The starting design was a nanobody of 123 residues directed against 15-hydroxyprostaglandin dehydrogenase [NAD(+)] from Neopterygii. All structures and binding outcomes described here were computed, and none was measured. Residues are numbered sequentially along each chain rather than by an antibody scheme.

Target sequence: MALTLSGKAALVTGAAQGLGRGFAEILLQHGAKVALLDVNETAGSELKARFDEQYGADSTLFLPCDVSSEEQLTDAFAKTFERFGRLDIVCNNAGIGNENDWEKTVAINLNAVIRGTYLALQYMRKENRGHGGVIVNVASMAGLGPMLTNPVYTGTKHGVVGFSRALADASQVCNYGVRINILCPGFVNTDLLQSLTPNVHLEDSDKLKEEYKNLIGVLGMMEVQEVAAGFLELVRDESRNGAVLKVNKRSGTSFHTFS

Starting design: QVQLQESGGGLVQAGGSLRLSCTASGRSLSLYNMGWFRQAPGKEREFVATVVRVGNVADYADSVKGRFTISRDNAKNTVYLQMNSLKPEDTAVYYCAAAYFFPGRDPADYYYWGQGTQVTVSS

Predicted structure:
Amino acid sequence: MALTLSGKAALVTGAAQGLGRGFAEILLQHGAKVALLDVNETAGSELKARFDEQYGADSTLFLPCDVSSEEQLTDAFAKTFERFGRLDIVCNNAGIGNENDWEKTVAINLNAVIRGTYLALQYMRKENRGHGGVIVNVASMAGLGPMLTNPVYTGTKHGVVGFSRALADASQVCNYGVRINILCPGFVNTDLLQSLTPNVHLEDSDKLKEEYKNLIGVLGMMEVQEVAAGFLELVRDESRNGAVLKVNKRSGTSFHTFS
Amino acid sequence: QVQLQESGGGLVQAGGSLRLSCTASGRSLSLYNMGWFRQAPGKEREFVATVVRVGNVADYADSVKGRFTISRDNAKNTVYLQMNSLKPEDTAVYYCAAAYFFPGRDPADYYYWGQGTQVTVSS
């Protein structure tokens, strides 16, 4: 397999499980070094041990990190740069689907993505002696249209899309040398999918639960590797800045066109 | 599961009119943004019209704007395409399609498709 990312350093949030683990693994498979950020120290340490056996201990770094903490996220970026000497790829992937703790959902799904993106630019911008690179912000199909069962989640993912597209334009105008792309998966077989909860502020919660089951049946459920392939294309395709890639079970992979 | 069935196609003279229908079974169309697409022989499937899930907001390809009208009747579980001032260029198989998140112009955004109905416009 071609090691097209050899010499590159990456940081992935929410990396201990789900999509983040898949993104970290595909980066390692292509020769990148990866910092794995997650709050779950047990899962993260176990994952690092498995990756070390397969890819070498010098290729991974695990950092316990709550992305909603400015201090912890800032420290994690600094430690990643200290360890690898560079930063080329950042995946802001951490997210939750808790409609009942909407402030935490906003803090993780939107605020942390904003903070992580600005931190990434600090290290990657060419005028700061960076090498340029790519940021992939993980949104959702719910970032492109409403998911009636999860209005808070929908709002945060729309925010990620809007923020990322605006910053991609700014990066190009300012010549940062950094591409900023957005990944919009449908339903994926992960713990996040199981953690999505109906909004208790809406009446008729049984109807919402039924609609949620219907949506999964209608839209289908992907495995992590299907989405990881799309993520890798956003990382490698130098022609893409501000691109929104949809990855869906039934319709596959396609770039979104805004009218 | 949603099963979509188109009807109302046929042969018509240029300048004439046809009304296509797309009836759904299995689920209510009120859950979906609905679209019409068409495919001429040897060409790719192209966007014709779409209507949002909630409300009557519609979007049209430039080539049909002013001549075609998409509408929906959720009580009959049916979406329509009224085609007026038909031209030979409108000759194609017309497909009804359903999408959940948004009424896009890209066929890849639509999850369910009918079998199609032939429209032939003679000069």
């Amino acid at each position: 397999m071609a090691l097209t990312l050899s010499g590159k350093a990456a940081l992935v949030t929410g990396a201990a499980q789900g999509l983040g683990r898949g993104f970290a693994e595909i980066l390692l498979q292509h020769g990148a070094k990866v910092a794995l950020l997650d709050v779950n120290e047990t899962a993260g340490s176990e994952l690092k041990a498995r990756f070390d056996e397969q890819y070498g201990a010098d290729s991974t770094l695990f950092l316990p990190c709550d992305v909603s903490s400015e201090e912890q996220l800032t420290d994690a970026f600094a430690k990643t740069f200290e360890r690898f000497g560079r930063l080329d790829i950042v995946c802001n992937n951490a997210g939750i689907g808790n409609e009942n703790d909407w402030e935490k959902t906003v803090a993780i799904n939107l605020n942390a993505v904003i903070r992580g993106t600005y931190l990434a630019l600090q290290y990657m911008r060419k005028e700061n002696r960076g090498h340029g690179g790519v940021i992939v912000n993980v949104a959702s199909m719910a970032g492109l249209g409403p998911m009636l069962t999860n209005p808070v989640y929908t709002g945060t993912k729309h925010g990620v899309v809007g923020f990322s597209r605006a910053l991609a334009d700014a990066s190009q105008v300012c010549n940062y040398g950094v591409r900023i792309n957005i990944l919009c998966p449908g339903f994926v077989n992960t713990d996040l999918l199981q953690s999505l909860t109906p909004n208790v502020h809406l009446e008729d919660s049984d109807k919402l639960k039924e609609e949620y089951k219907n949506l999964i049946g209608v839209l289908g459920m992907m495995e992590v590797q299907e989405v990881a392939a799309g993520f890798l294309e956003l990382v490698r395709d130098e022609s893409r800045n501000g691109a929104v890639l949809k990855v869906n079970k039934r319709s596959g992979t396609s770039f979104h066109t805004f009218s | 599961q949603v099963q979509l069935q188109e009807s109302g196609g046929g042969l018509v003279q240029a300048g004439g009119s046809l009304r296509l229908s797309c009836t759904a079974s299995g689920r209510s169309l009120s859950l979906y943004n609905m679209g019409w697409f068409r495919q001429a022989p040897g060409k790719e499937r192209e966007f014709v019209a779409t209507v949002v899930r909630v409300g009557n907001v519609a979007d049209y390809a430039d080539s049909v704007k002013g001549r075609f009208t998409i509408s929906r009747d959720n009580a009959k579980n049916t979406v329509y395409l009224q085609m007026n001032s038909l031209k030979p260029e409108d000759t194609a198989v017309y497909y009804c399609a359903a999408a959940y998140f948004f009424p896009g112009r890209d066929p890849a955004d639509y999850y369910y498709w009918g079998q199609g109905t032939q429209v032939t416009v003679s000069s």

The nanobody sat on the target mainly through CDR3. Its Y100, Y111 and Y112 lay against the target's helical residues L215, L219 and V218, respectively, while its F101 and F102 flanked the target's M141. Binder D109 formed a salt bridge with target K246, and R27 of CDR1 hydrogen-bonded to target N214. Each round mutated the best design so far, called the template, and was compared with it.

## Round 1: positions 100 and 108

The binder was changed from Y to V at position 100 and A to S at position 108. Y100 had rested on target L215, and A108 had made a backbone hydrogen bond to target S251. Applied to this binder, the pair was predicted to be detrimental, and the template was kept. The variant could not be placed reliably. Valine may have been too short to reach the helix, although neither mutation was tested alone.

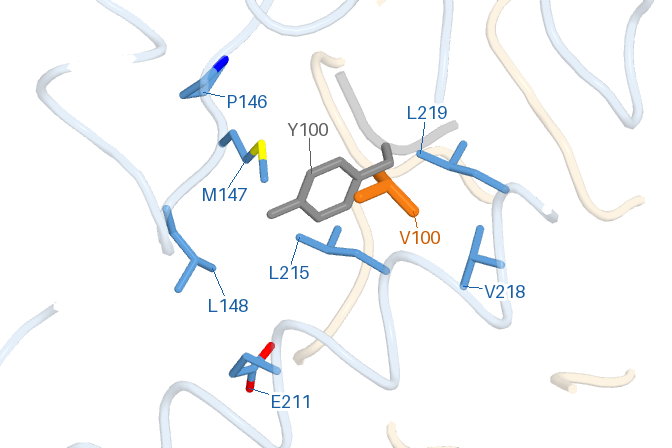
Y to V at position 100 near L148, L215 and L219, with the old side chain gray, the new one orange and target residues blue. The close-ups each come from a single predicted structure, whose polar contacts are dashed; the text follows the consensus of the predictions, so the two can differ.

## Round 2: positions 32 and 102

This round combined Y to R at position 32 with F to V at position 102. Y32 had grazed target V218, while F102 had contacted target M141, L144 and H256. The predicted outcome was a more stable complex, which became the template. R32 lay against target P146, and V102 retained L144 and H256. Arginine's long, flexible chain may have suited the P146 loop, but the credit could not be divided.

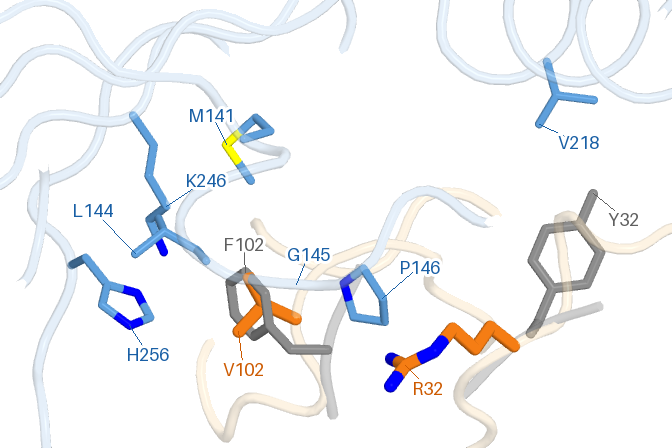
F to V at position 102 and Y to R at position 32, with target M141, L144, P146, V218 and H256.

## Round 3: positions 28 and 109

The mutations were S to A at position 28, which had no persistent target contact, and D to E at position 109, which had paired with target K246. Relative to the template, the variant was expected to bind far more weakly, and it was discarded. No dependable binding mode emerged. Glutamate preserves the charge but is longer, so the salt bridge may have required aspartate's geometry; an effect of losing the serine remained possible.

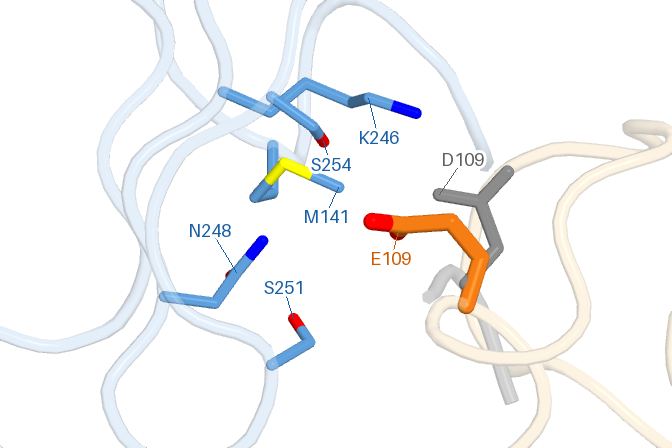
D to E at position 109, near target K246, N248 and S251.

## Round 4: position 100

A single mutation, Y to F at position 100, removed a hydroxyl group. In the template, Y100 had hydrogen-bonded to the backbone of target L148 and leaned on L215 and L219. What this did to predicted binding was weaken it greatly, so tyrosine stayed. The complex could not be modelled with confidence. Together with round 1, this suggested that hydrophobic character alone was insufficient here and that the hydroxyl helped to position the loop.

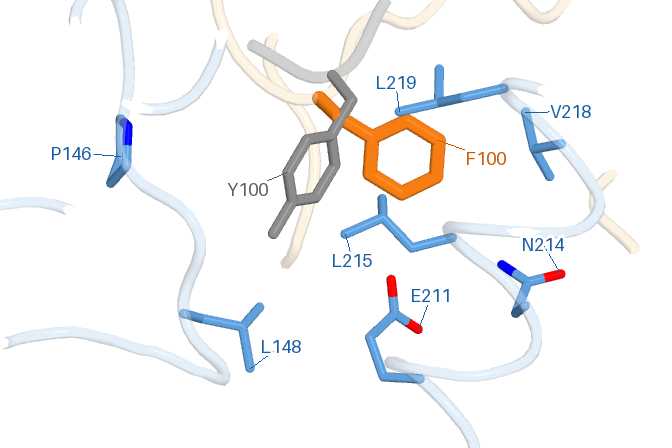
Y to F at position 100, among target L148, L215 and L219.

## Round 5: positions 99 and 103

Next came A to K at position 99 and P to D at position 103, neither of which had touched the target consistently. This variant's computed binding was stronger than the template's, and both mutations were carried forward. K99 made no lasting contact, but the backbone of D103 hydrogen-bonded to that of target L144. Replacing proline frees a backbone amide and relaxes the chain, which may have allowed this pairing.

Elsewhere, binder S30 engaged target E211 and L215, while binder F101 left L219 and V102 left H256. Y100 also lost its bond to target L148, so that particular bond was apparently dispensable.

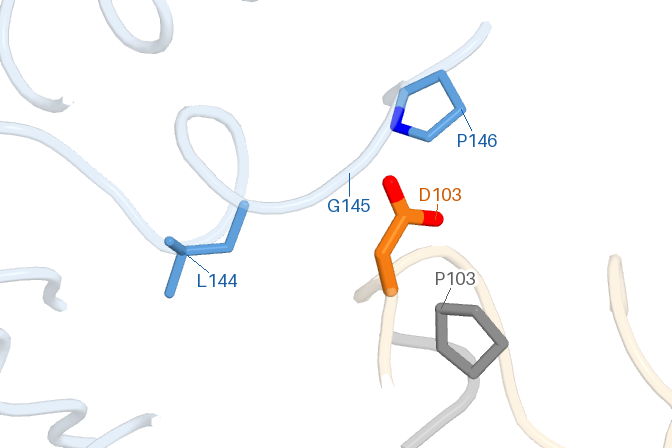
P to D at position 103, beside target L144, G145 and P146.

## Round 6: position 108

The only mutation was A to E at position 108, where alanine had offered a backbone hydrogen bond to target S251. Predicted binding went up, and the variant became the template. E108 kept that bond and added a salt bridge with target K246 and a hydrogen bond to S254. Binder D106 also began hydrogen-bonding to target T257. A carboxylate probably suited this strand surface because it could meet both a positive charge and a hydroxyl donor.

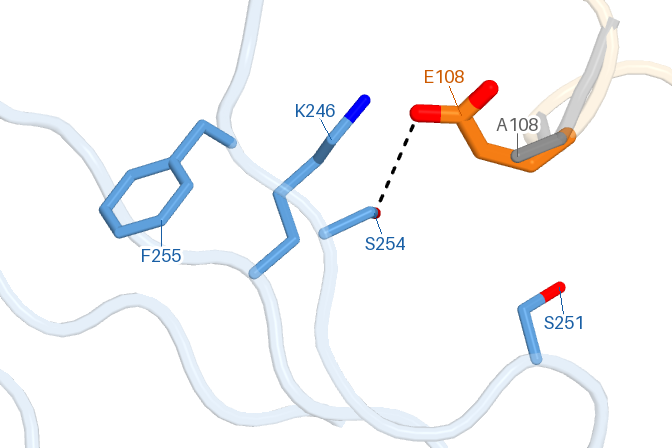
A to E at position 108, with target K246, S251 and S254.

## Round 7: positions 103 and 111

Here D to P at position 103 accompanied Y to D at position 111. D103 had paired with the backbone of target L144, and Y111 had packed and hydrogen-bonded across target V218, L219 and R250. In this binder, the mutations were predicted to be severely detrimental, and both were dropped. No trustworthy placement was found. Because earlier templates had tolerated P103, the likelier cause was a charge set against the nonpolar V218 and L219.

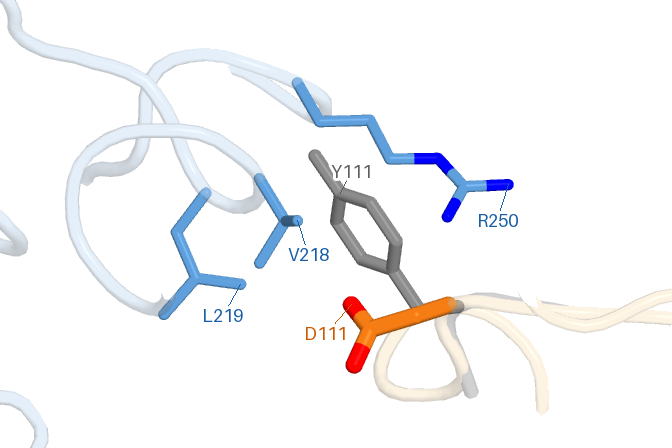
Y to D at position 111, laid onto the earlier design's pose beside target V218, L219 and R250.

## Round 8: positions 32 and 101

The binder received R to S at position 32 and F to W at position 101. R32 had touched target P146, and F101 had nestled against target M141, A142 and G145 to M147. The modelled outcome was a less stable complex, leaving the template unchanged. S32 had no regular contact, whereas W101 reached further, to target F187, L215 and L219, and hydrogen-bonded to the M141 backbone. Binder S28 and L29 lost target E211, so weakened CDR1 contact may have outweighed the larger ring's gains.

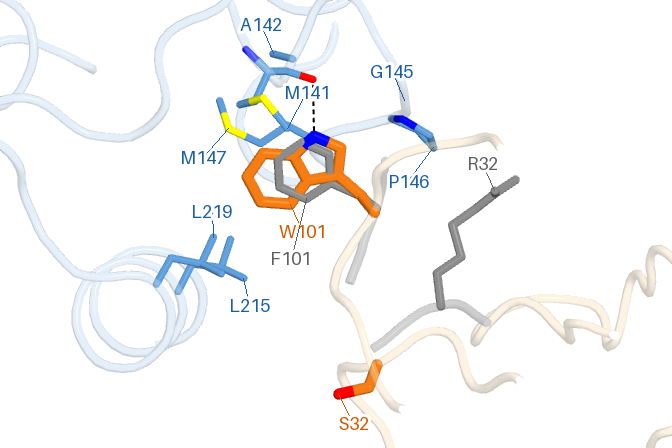
F to W at position 101 and R to S at position 32, with target M141, P146, M147 and L215.

## Round 9: positions 30 and 111

This round paired S to I at position 30 with Y to V at position 111. S30 had hydrogen-bonded to target E211 and touched L215, while Y111 had spanned target V218, L219 and R250. Relative to the template, the pair was predicted to be beneficial, and it was adopted. I30 packed against target E211, Y212 and L215, binder L29 reached target L208, and V111 retained L219 and R250. Both positions gave up hydrogen bonds, suggesting that nonpolar packing along the helix more than compensated.

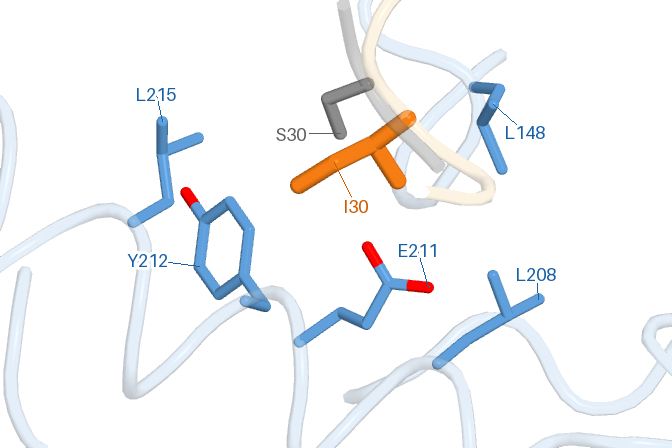
S to I at position 30, against target E211, Y212 and L215.

## Round 10: position 31

The mutation was L to Y at position 31, where leucine had made no sustained target contact. Its effect on computed binding was to weaken it sharply, and leucine was retained. Y31 touched target E211, but binder S28 lost its hydrogen bond to that residue and L29 left target K207 and L208. The bulky ring probably displaced CDR1, a cost that new contacts in CDR3 did not offset.

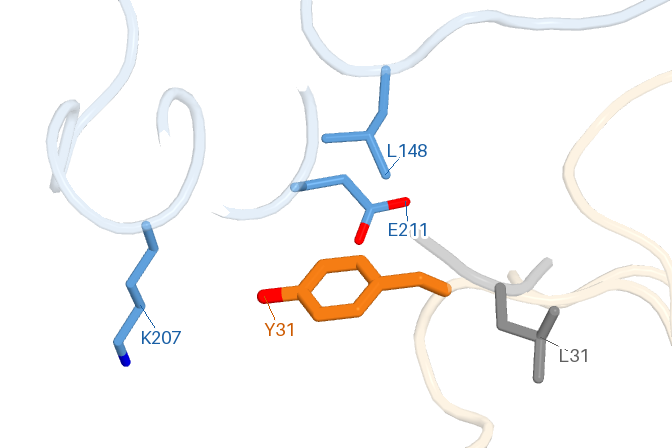
L to Y at position 31, near target L148, K207 and E211.

## Round 11: positions 101 and 108

The mutations were F to Y at position 101 and E to A at position 108. F101 had lain against target M141 and G145 to M147, and E108 had engaged target K246 and S254. This variant's predicted binding was weaker than the template's, and it was set aside. Y101 kept the phenylalanine's contacts and added target A142, but A108 merely brushed target S251, and binder D106 lost T257. This mirrored round 6, pointing to the missing carboxylate as the probable cause.

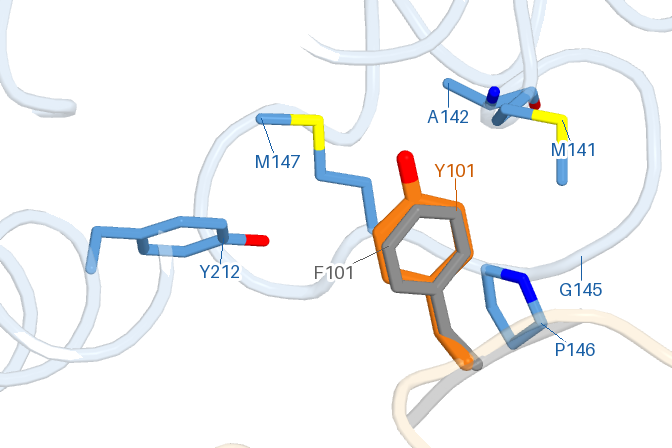
F to Y at position 101, beside target M141, A142, P146 and M147.

## Round 12: positions 32 and 102

R to Y at position 32 was combined with V to I at position 102; the old residues had contacted target P146 and M141, respectively. Predicted binding fell steeply, and the template stood. I102 still touched M141, but Y32 settled on target V218. Although binder R53 gained a salt bridge with target E211, S28 lost E211 and L29 lost K207 and L208. A shifted CDR1 seemed the likeliest explanation, though isoleucine could not be excluded.

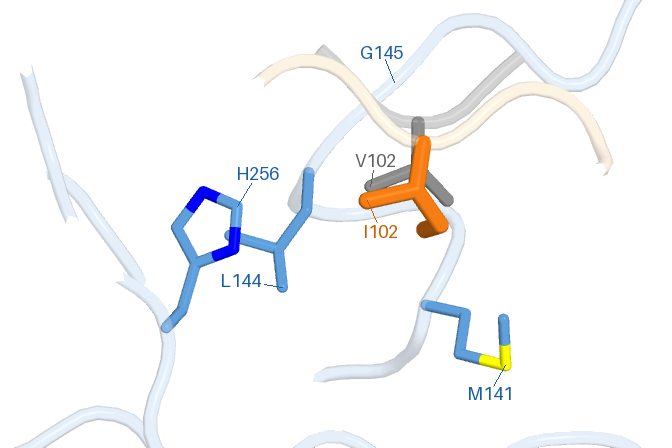
V to I at position 102, with target M141, L144 and H256.

## Round 13: positions 31 and 105

This variant carried L to Y at position 31 and R to P at position 105. L31 had lacked a stable contact, and R105 had only skimmed target S259. Applied to the template, the pair was predicted to be highly detrimental and was not kept. Y31 met target E211 and P105 met T257, but binder S28 and L29 lost the same contacts as in round 10. The tyrosine was probably sufficient to explain the decline.

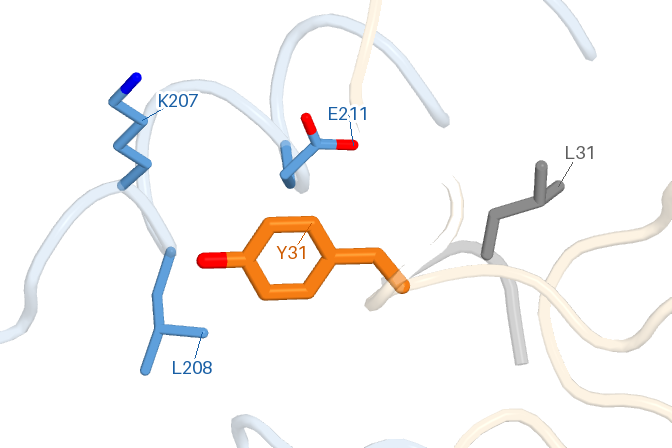
L to Y at position 31, beside target K207, L208 and E211.

## Round 14: positions 32 and 109

The mutations were R to Y at position 32, which had rested on target P146, and D to Y at position 109, which had formed a salt bridge with target K246. The computed outcome was a greatly destabilized complex, and neither was retained. The variant had no reliable pose. Replacing the acid with a bulky, neutral ring plausibly disrupted the pairing with K246, but Y32 had also accompanied the decline in round 12.

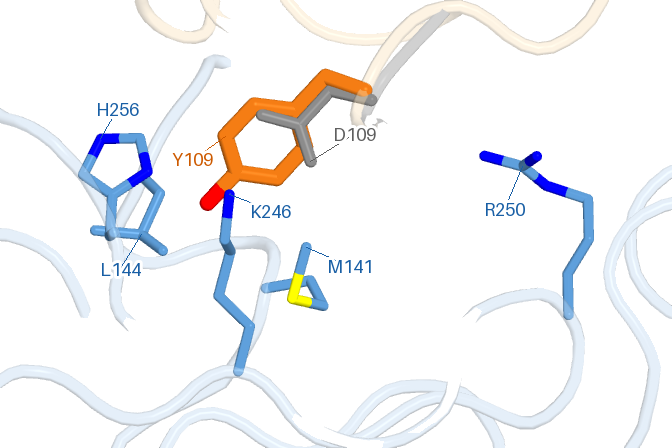
D to Y at position 109, laid onto the earlier design's pose near target K246, R250 and H256.

## The resulting design

The best design came from round 9. It carried I30, R32, K99, V102, D103, E108 and V111, had a confidently modelled interface, and was predicted to bind far better than the starting design.

Final design: QVQLQESGGGLVQAGGSLRLSCTASGRSLILRNMGWFRQAPGKEREFVATVVRVGNVADYADSVKGRFTISRDNAKNTVYLQMNSLKPEDTAVYYCAAKYFVDGRDPEDYVYWGQGTQVTVSS

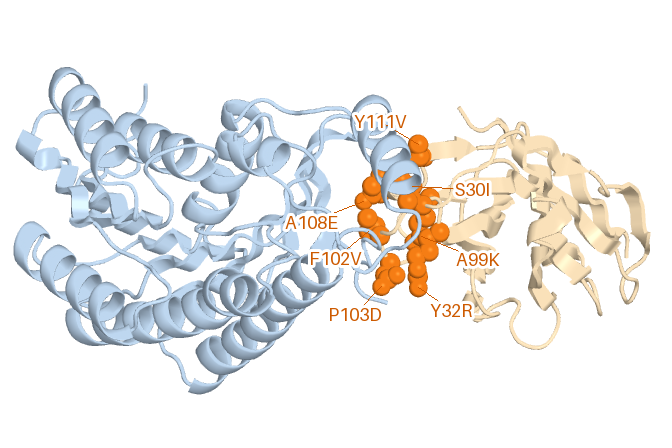
The whole final complex, with the target pale blue, the binder pale orange and side chains that differ from the start as orange spheres.

The predictions favored a binder that engaged three regions of the target. Along the target helix from K207 to L219, they favored nonpolar packing by binder L29, I30, Y100 and V111, with S28 hydrogen-bonding to target E211. Against target M141 to M147, they favored phenylalanine at 101, a compact valine at 102, a backbone at 103 able to pair with target L144, and arginine at 32. Around target K246, they favored the acids D106, E108 and D109, with hydrogen bonds extending to target S254 and T257.

The clearest changes to avoid were removing the hydroxyl of Y100 and placing tyrosine at 31. Paired mutations also argued, less directly, against replacing R32, D109 or E108, enlarging F101, and putting an acid at 111. New contacts generally did not improve predicted binding when they cost CDR1 its hold on the target helix.